# Nanobody mutations against a SET domain-containing protein

The starting design is a 123-residue nanobody (VHH), and the prediction finds no settled place for it on its target, a SET domain-containing protein from Gammaproteobacteria. All structures and outcomes here are computed, and none is confirmed by experiment.

Target sequence: MANKVLVKESGIHGLGLFAKQKIRKGEVIGAIKPKRAKRNGPHVLWVSDTEGHKVEGPLRYINHSPAPNACYCDDLTVIALKDIQPGDEITHNYGTDWHQE

Starting nanobody: QVQLVETGGGLVQAGGSLRLSCVASGGLLIYYRMGWFRQAPGKERDFVAGISSLGTSTYYQDSVKGRFTISRDNAKNTVYLQMNSLKPEDTAVYYCKARNLFGPSSSDGGGVWGRGTLVTVSS

Backbone model:
Amino acid sequence: MANKVLVKESGIHGLGLFAKQKIRKGEVIGAIKPKRAKRNGPHVLWVSDTEGHKVEGPLRYINHSPAPNACYCDDLTVIALKDIQPGDEITHNYGTDWHQE
Amino acid sequence: QVQLVETGGGLVQAGGSLRLSCVASGGLLIYYRMGWFRQAPGKERDFVAGISSLGTSTYYQDSVKGRFTISRDNAKNTVYLQMNSLKPEDTAVYYCKARNLFGPSSSDGGGVWGRGTLVTVSS
């Protein structure tokens, strides 16, 4: 992961996650270390109705886009939805109810 | 917000098969955990089957294992429930549900329901 991505200022919001090298469609960008959360929060990924995990590290900086190039998955990975070129910001569609803190 | 419409319900004889479809609009299903639930007359809505956002994991109520198969086609924005070897006790309104992975309305996983499709299994 460290060779694929970096965190820097985003044109979307605050800090963002960016590709350092080409990432191919379907490639795993990173894995989320399991960390059970007791309640919801801005970086809690829900794998079931009752199981949430706090996303830590660089993956927490993935910004929203309505036309994203990546996806958080309920197996605790982030995967590329399309080819991502070096310098591209990595984005996910969090849905309409999501609010950036 | 994503909106869900179930189709494929109807009347079928015991031992028969049906395929339910859940088509989404207003959002992409790849961002959601998906599930099928059913509600028989006078009963609570029960879990039937679930599928992970990429389709790599599936889950089934014991009473339907080996007979029902959940699948998804994210390119068509659709989730399916293939129902084989149907029994009269499978008679219910079947609902699909999409659950957000993140967000303030998702403290219990969040979610959107379809409006359901009736399956009637005659003996």
């Amino acid at each position: 992961m460290a060779n694929k991505v970096l965190v820097k200022e985003s044109g979307i919001h605050g800090l963002g996650l960016f590709a350092k090298q080409k990432i191919r469609k379907g490639e795993v960008i990173g894995a989320i270390k399991p960390k059970r959360a007791k309640r919801n929060g801005p970086h809690v990924l829900w794998v079931s109705d009752t199981e949430g995990h706090k996303v830590e590290g660089p993956l927490r900086y993935i910004n929203h886009s309505p036309a994203p190039n990546a996806c958080y998955c309920d197996d605790l990975t982030v995967i590329a939805l399309k080819d991502i070129q070096p310098g591209d910001e990595i984005t996910h569609n969090y849905g309409t109810d999501w609010h950036q803190e | 917000q994503v909106q869900l419409v179930e189709t494929g319900g109807g009347l079928v004889q015991a031992g028969g098969s049906l395929r339910l479809s859940c088509v989404a609009s207003g959002g992409l299903l790849i961002y959601y955990r998906m599930g099928w639930f059913r509600q028989a007359p006078g009963k609570e809505r029960d879990f039937v089957a679930g599928i992970s956002s990429l389709g790599t994991s599936t889950y089934y109520q014991d009473s339907v294992k080996g007979r029902f198969t959940i699948s998804r086609d994210n390119a068509k924005n659709t989730v399916y429930l293939q129902m084989n070897s149907l029994k009269p006790e499978d008679t219910a309104v079947y609902y699909c549900k999409a659950r957000n992975l993140f967000g303030p309305s998702s403290s219990d996983g969040g979610g959107v329901w379809g409006r359901g499709t009736l399956v009637t299994v005659s003996s």

Residues are numbered sequentially along each chain, without an antibody numbering scheme. Mutations are always in the nanobody, and each design is built on the running best and compared with it.

## 1. F102→P

F102→P, in CDR3, comes out behind the starting design in the prediction. Proline removes an aromatic ring and restricts the backbone, but neither version has a reliable pose, so contacts cannot explain the difference.

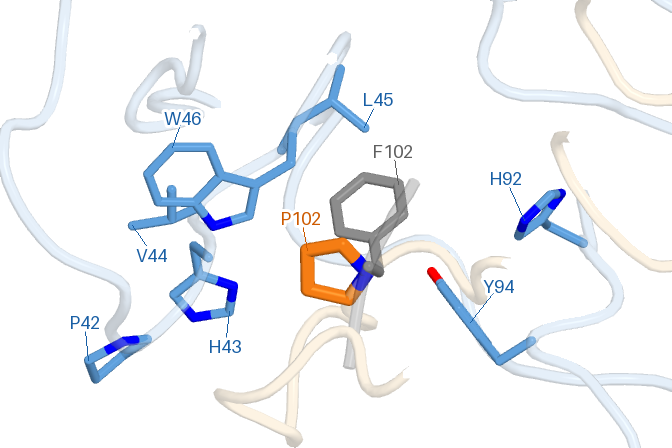
F102→P near the target's H43, V44, L45 and Y94, with the old side chain gray, the new one orange and target residues blue. In every panel, a dashed line is a polar contact in that particular model; the text goes by what most predictions agree on, which may be fewer bonds.

## 2. S52→R + T56→Y

With S52→R + T56→Y, the prediction puts the design behind. Two small hydroxyl side chains in CDR2 become much larger ones. The placement stays uncertain, and the two effects cannot be separated.

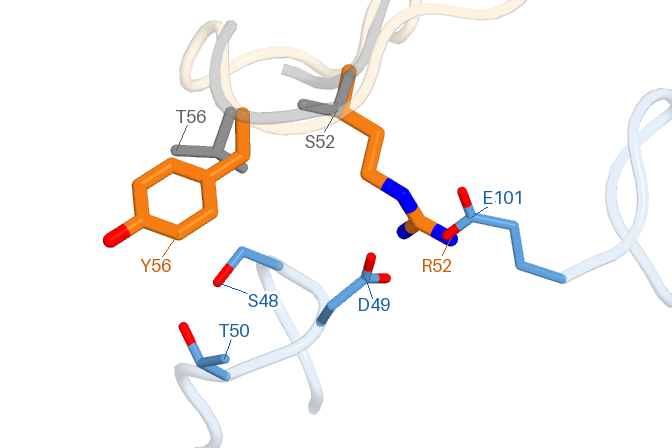
S52→R + T56→Y near the target's S48, D49 and T50, with the old binder laid onto the new pose.

## 3. Y31→L + F102→E

Y31→L + F102→E also falls behind. The pair takes an aromatic ring from both CDR1 and CDR3 and adds a negative charge, with no dependable interface to interpret before or after.

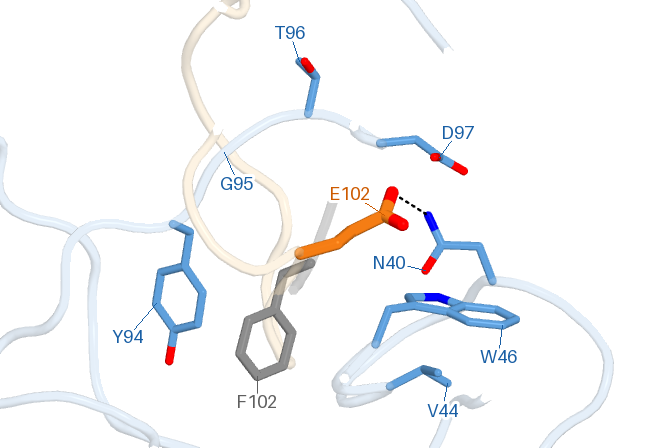
F102→E near the target's V44, W46 and Y94.

## 4. L101→Y

L101→Y trails the starting design in the prediction. A branched aliphatic side chain in CDR3 gives way to a larger ring with a hydroxyl, and the nanobody still has no clear position on the target.

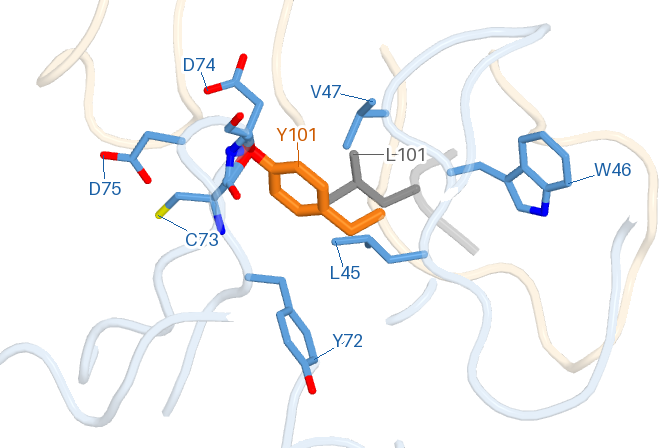
L101→Y near the target's L45, W46, Y72 and D74.

## 5. R33→L

The design with R33→L comes out behind. Leucine removes a positive charge and several hydrogen bond donors from CDR1, though without a trustworthy pose the loss cannot be traced to a contact.

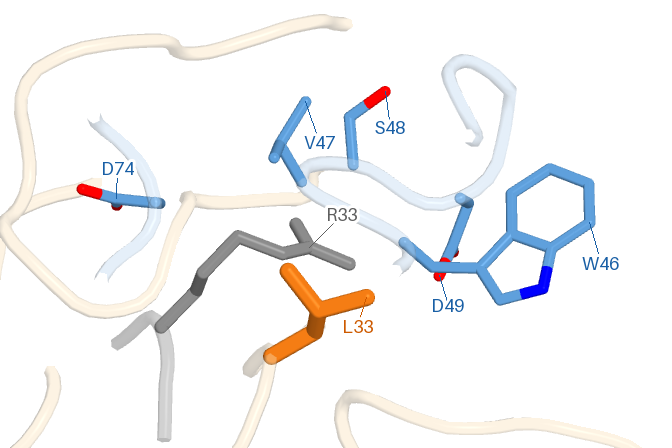
R33→L near the target's W46, V47, S48 and D49.

## 6. S53→N

S53→N comes out ahead in the prediction and becomes the running best. The nanobody now has a defined pose, in which its N53, in CDR2, hydrogen bonds to the backbone of the target's Y72 and D74. An asparagine amide reaches farther than a serine hydroxyl and can both donate and accept hydrogen bonds, which plausibly lets it anchor the loop here.

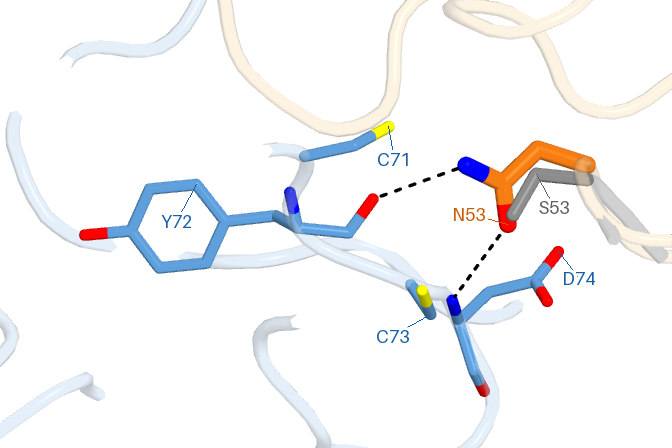
S53→N near the target's C71, Y72, C73 and D74.

## 7. L101→A

L101→A lands far behind the running best. The leucine lies against the target's L45, Y72, C73 and D74, while its backbone hydrogen bonds to that of the target's W46. With alanine, the pose becomes uncertain again. Alanine could make the same backbone bond, so the missing side-chain packing is the likely cause. Tyrosine also fell behind in the unsettled starting design, so bulk alone may not be enough.

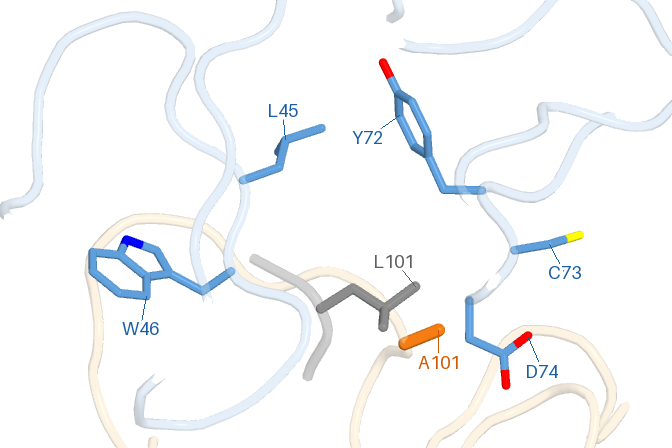
L101→A near the target's L45, W46, Y72 and C73.

## 8. Y31→F

The prediction places Y31→F far ahead, and it is carried forward. The tyrosine in CDR1 touches the target's P68, C71 and N93. Phenylalanine keeps these contacts and adds L81 and H92. Only a hydroxyl is removed, which suggests that the ring settles better into this partly nonpolar pocket without a polar tip to accommodate.

Elsewhere, the nanobody's I30, R33 and S52 gain packing against the target's C71, V47 and D74, respectively. Its L54 loses the target's I79, and its L101 loses Y72 and D74.

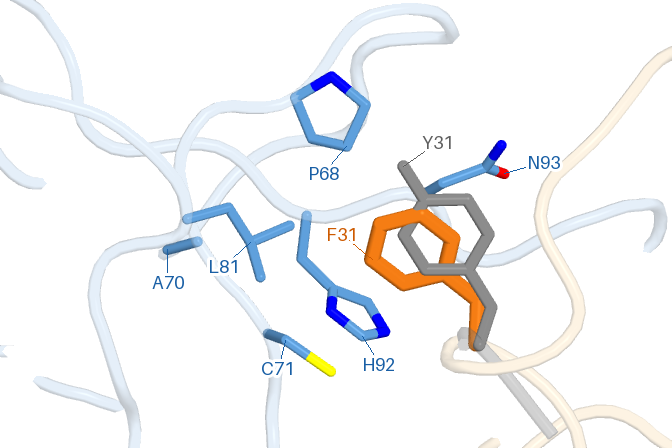
Y31→F among the target's P68, C71, L81, H92 and N93.

## 9. L54→V + G55→I

L54→V + G55→I comes out far behind. In the running best, both CDR2 residues hydrogen bond through their backbones to the target's D74, and the leucine rests on C73 and D74. Valine keeps only C73, and isoleucine makes no lasting contact. Two β-branched residues may keep the loop from curling around the aspartate, though either could be responsible. The nanobody's S52 also loses packing on D74, and gains elsewhere do not compensate.

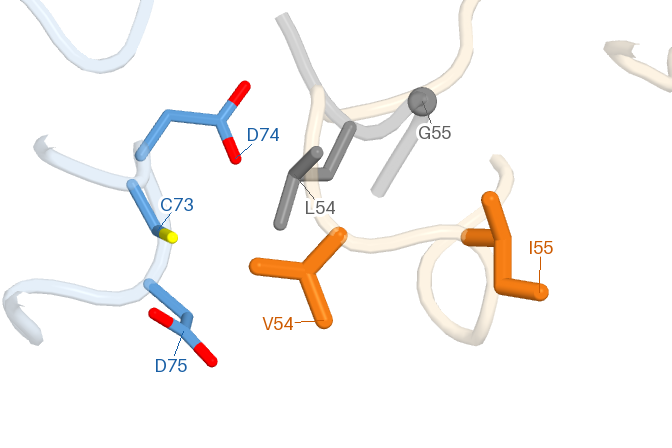
L54→V + G55→I beside the target's C73, D74 and D75.

## 10. R33→S + N100→Y

R33→S + N100→Y drops far behind in the prediction. The arginine lies along the target's W46, V47 and S48, hydrogen bonds to the W46 backbone and forms a salt bridge with D49. Serine trades all of this for a hydrogen bond to the target's D74, while the nanobody's S52 loses its own bond there.

In CDR3, tyrosine keeps the asparagine's hydrogen bond to the target's D97 but loses its packing. The arginine's lost reach and polar contacts are a plausible cause, although this pair does not isolate them.

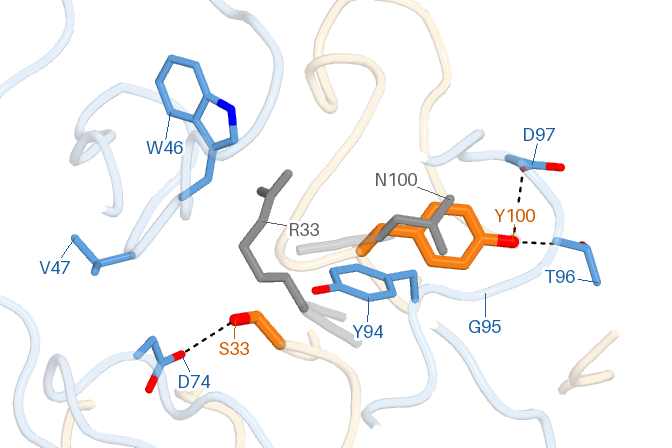
R33→S + N100→Y near the target's W46, V47, D74 and D97.

## 11. S57→T + N100→D

The design carrying S57→T + N100→D comes out ahead and takes over as the running best. Neither serine nor threonine at CDR2 position 57 holds a steady contact. At position 100, the hydrogen bond and packing with the target's D97 give way to two negative charges close together, which would normally be unfavorable. The contacts do not explain the gain, and neither mutation can be credited alone.

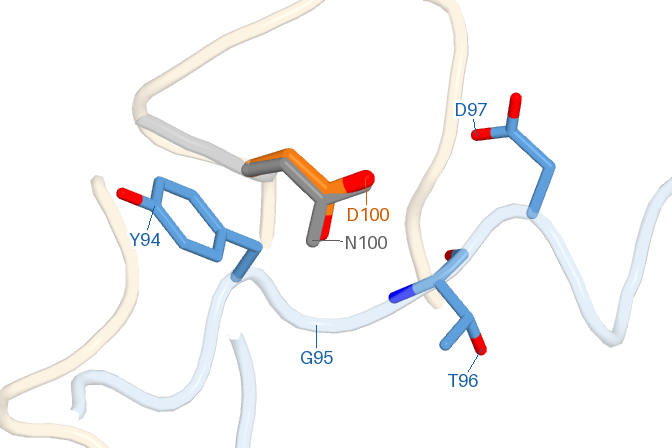
N100→D beside the target's G95, T96 and D97.

## 12. G110→N

G110→N comes out about level in the prediction, so the running best keeps its glycine. This CDR3 residue only grazes the target's T96 and D97, and asparagine forms no persistent contact. The position appears to contribute little to the interface.

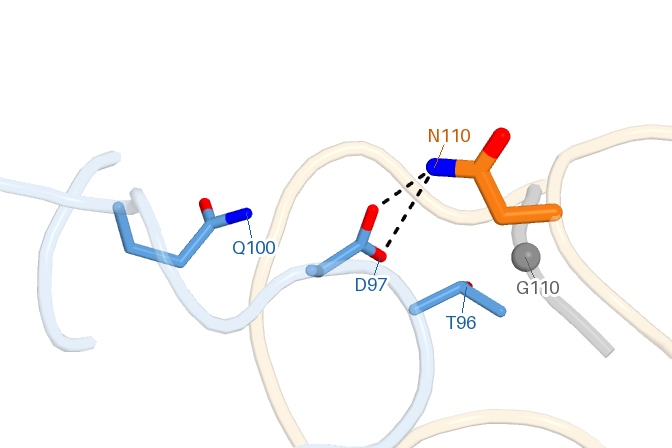
G110→N near the target's T96, D97 and Q100.

## 13. F31→W + G55→P

F31→W + G55→P finishes far behind. The nanobody no longer has a reliable pose, whereas before, F31 sat among the target's P68, C71, L81, H92 and N93 and the G55 backbone bonded to D74. Tryptophan may be too large for that pocket, and proline has no backbone NH to offer an aspartate. Either could account for the result.

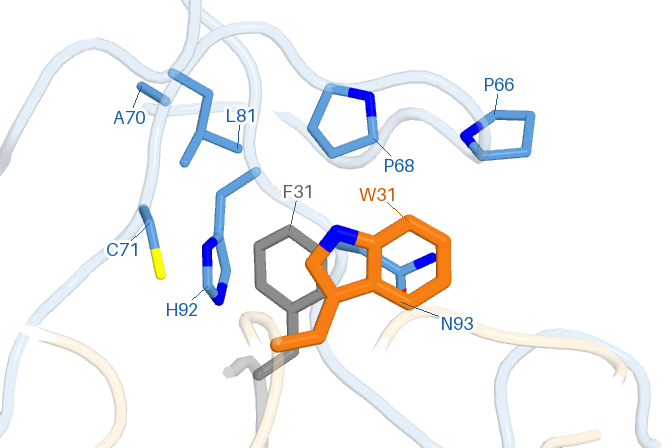
F31→W near the target's P68, C71, L81, H92 and N93.

## 14. F102→W

The prediction leaves F102→W far behind. The phenylalanine nestles among the target's H43, V44, L45, V55, Y72 and Y94, a largely hydrophobic and aromatic pocket. Tryptophan keeps most of these neighbors and adds a hydrogen bond to the target's H92, but loses V55. The larger ring probably fits less well, and the new bond does not make up for it.

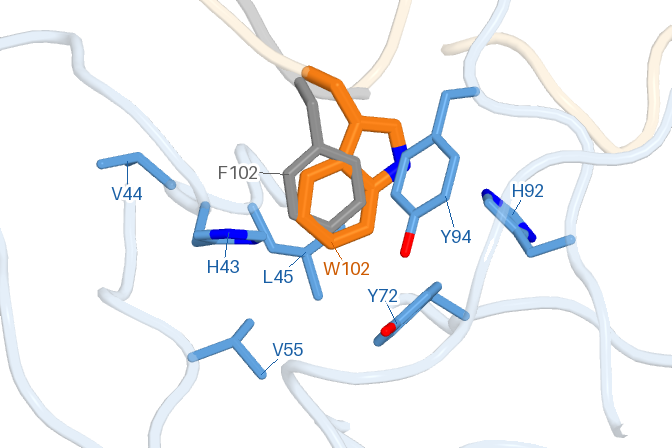
F102→W among the target's V44, L45, V55, Y72, H92 and Y94.

## 15. S52→H + V112→L

S52→H + V112→L comes out far behind the running best. The serine hydrogen bonds to the target's D74, whereas histidine only rests against it. The nanobody's L54 and G55 also lose their backbone bonds to D74, and its I30 loses the target's C71. CDR3 position 112 has no stable contact with either side chain. Crowding at position 52 is therefore the likelier explanation, though it is not tested alone.

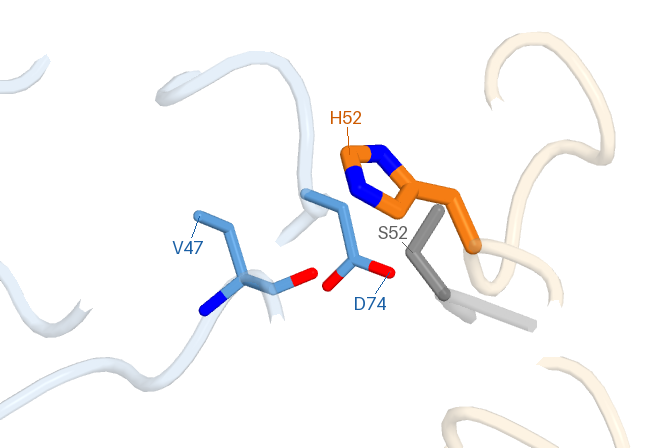
S52→H beside the target's V47 and D74.

## 16. F31→M + F102→I

With F31→M + F102→I, the design falls far behind in the prediction. Methionine keeps the target's C71 and N93 but loses P68, L81 and H92, and isoleucine loses the target's V55. The pose shifts, bringing some new contacts with the target's C73 and D74 but breaking the bond from the nanobody's S52 to D74. Both replacements are hydrophobic, so ring shape probably matters in at least one pocket.

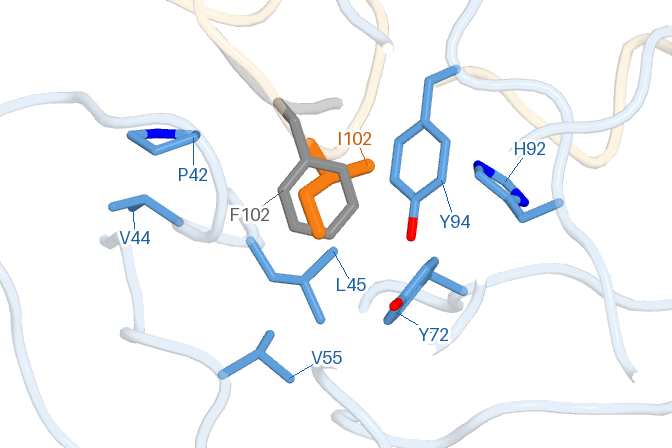
F102→I among the target's V44, L45, V55, Y72 and Y94.

## 17. L54→M + R99→I

L54→M + R99→I moves ahead in the prediction and is kept. Methionine, flexible and unbranched, preserves the leucine's packing on the target's C73 and D74 and its backbone bond to D74. Isoleucine in CDR3 gives up the arginine's salt bridge to the target's D49 and makes no steady contact.

The nanobody's I30, S52 and D100 gain packing on the target's L81, V47 and T96, respectively. A closer overall fit may outweigh the lost salt bridge, but which mutation brings it about is unknown.

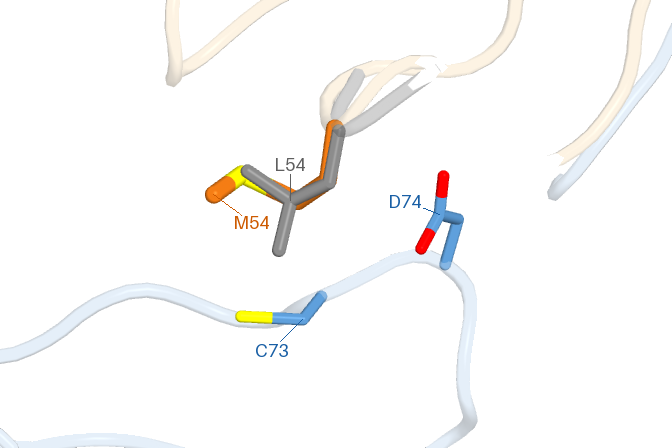
L54→M beside the target's C73 and D74.

## 18. N53→D + D100→I

N53→D + D100→I comes out far behind, and the pose is no longer dependable. In the running best, the nanobody's N53 bonds to the backbone of the target's Y72 and D74. Its D100 lies against the target's G95 and T96, hydrogen bonding to T96 and to the backbone of T96 and D97.

Aspartate at position 53 lacks the amide's donor group and brings a negative charge near the target's D74, while an isoleucine side chain cannot form hydrogen bonds. Either change could unsettle the complex.

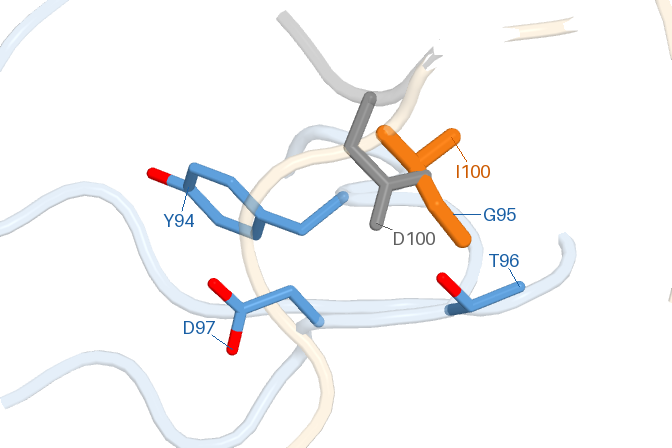
D100→I near the target's G95, T96 and D97, with the variant laid onto the earlier design's pose.

## The best design overall

Design 17 is the overall best, carrying Y31→F + S53→N + L54→M + S57→T + R99→I + N100→D. It comes out far ahead of the starting design and has a confidently predicted interface.

Final nanobody: QVQLVETGGGLVQAGGSLRLSCVASGGLLIFYRMGWFRQAPGKERDFVAGISNMGTTTYYQDSVKGRFTISRDNAKNTVYLQMNSLKPEDTAVYYCKAIDLFGPSSSDGGGVWGRGTLVTVSS

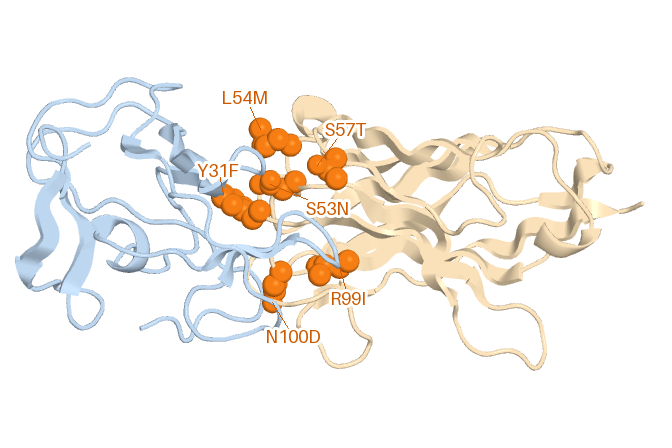
The final complex, with the target pale blue, the binder pale orange and the side chains that differ from the start as orange spheres.

## What this target wants from a binder

The predictions favor phenylalanine in two target pockets: the nanobody's F31 among P68, C71, L81, H92 and N93, and its F102 among H43, V44, L45, V55, Y72 and Y94. Single mutations support it over tyrosine in the first and over tryptophan in the second. They also favor leucine at position 101, which packs against the target's L45 and pairs its backbone with W46.

Around the target's D74, the predictions favor a compact CDR2 rich in hydrogen bonds. That means a small hydroxyl at 52, an amide at 53, leucine or methionine at 54 and glycine at 55, with the nanobody's T56 also bonding to the aspartate. A long arginine at position 33 follows the target's W46 to S48, and a short polar side chain at 100 meets its G95 to D97 loop.

The changes the predictions disfavor are resizing either phenylalanine, shortening L101 or R33, and crowding or stiffening the loop around the target's D74. The evidence at positions 52, 54, 55 and 100 comes only from paired mutations and is less certain. Charge pairing alone is a poor guide here, since one design advances while bringing like charges together and another while giving up a salt bridge.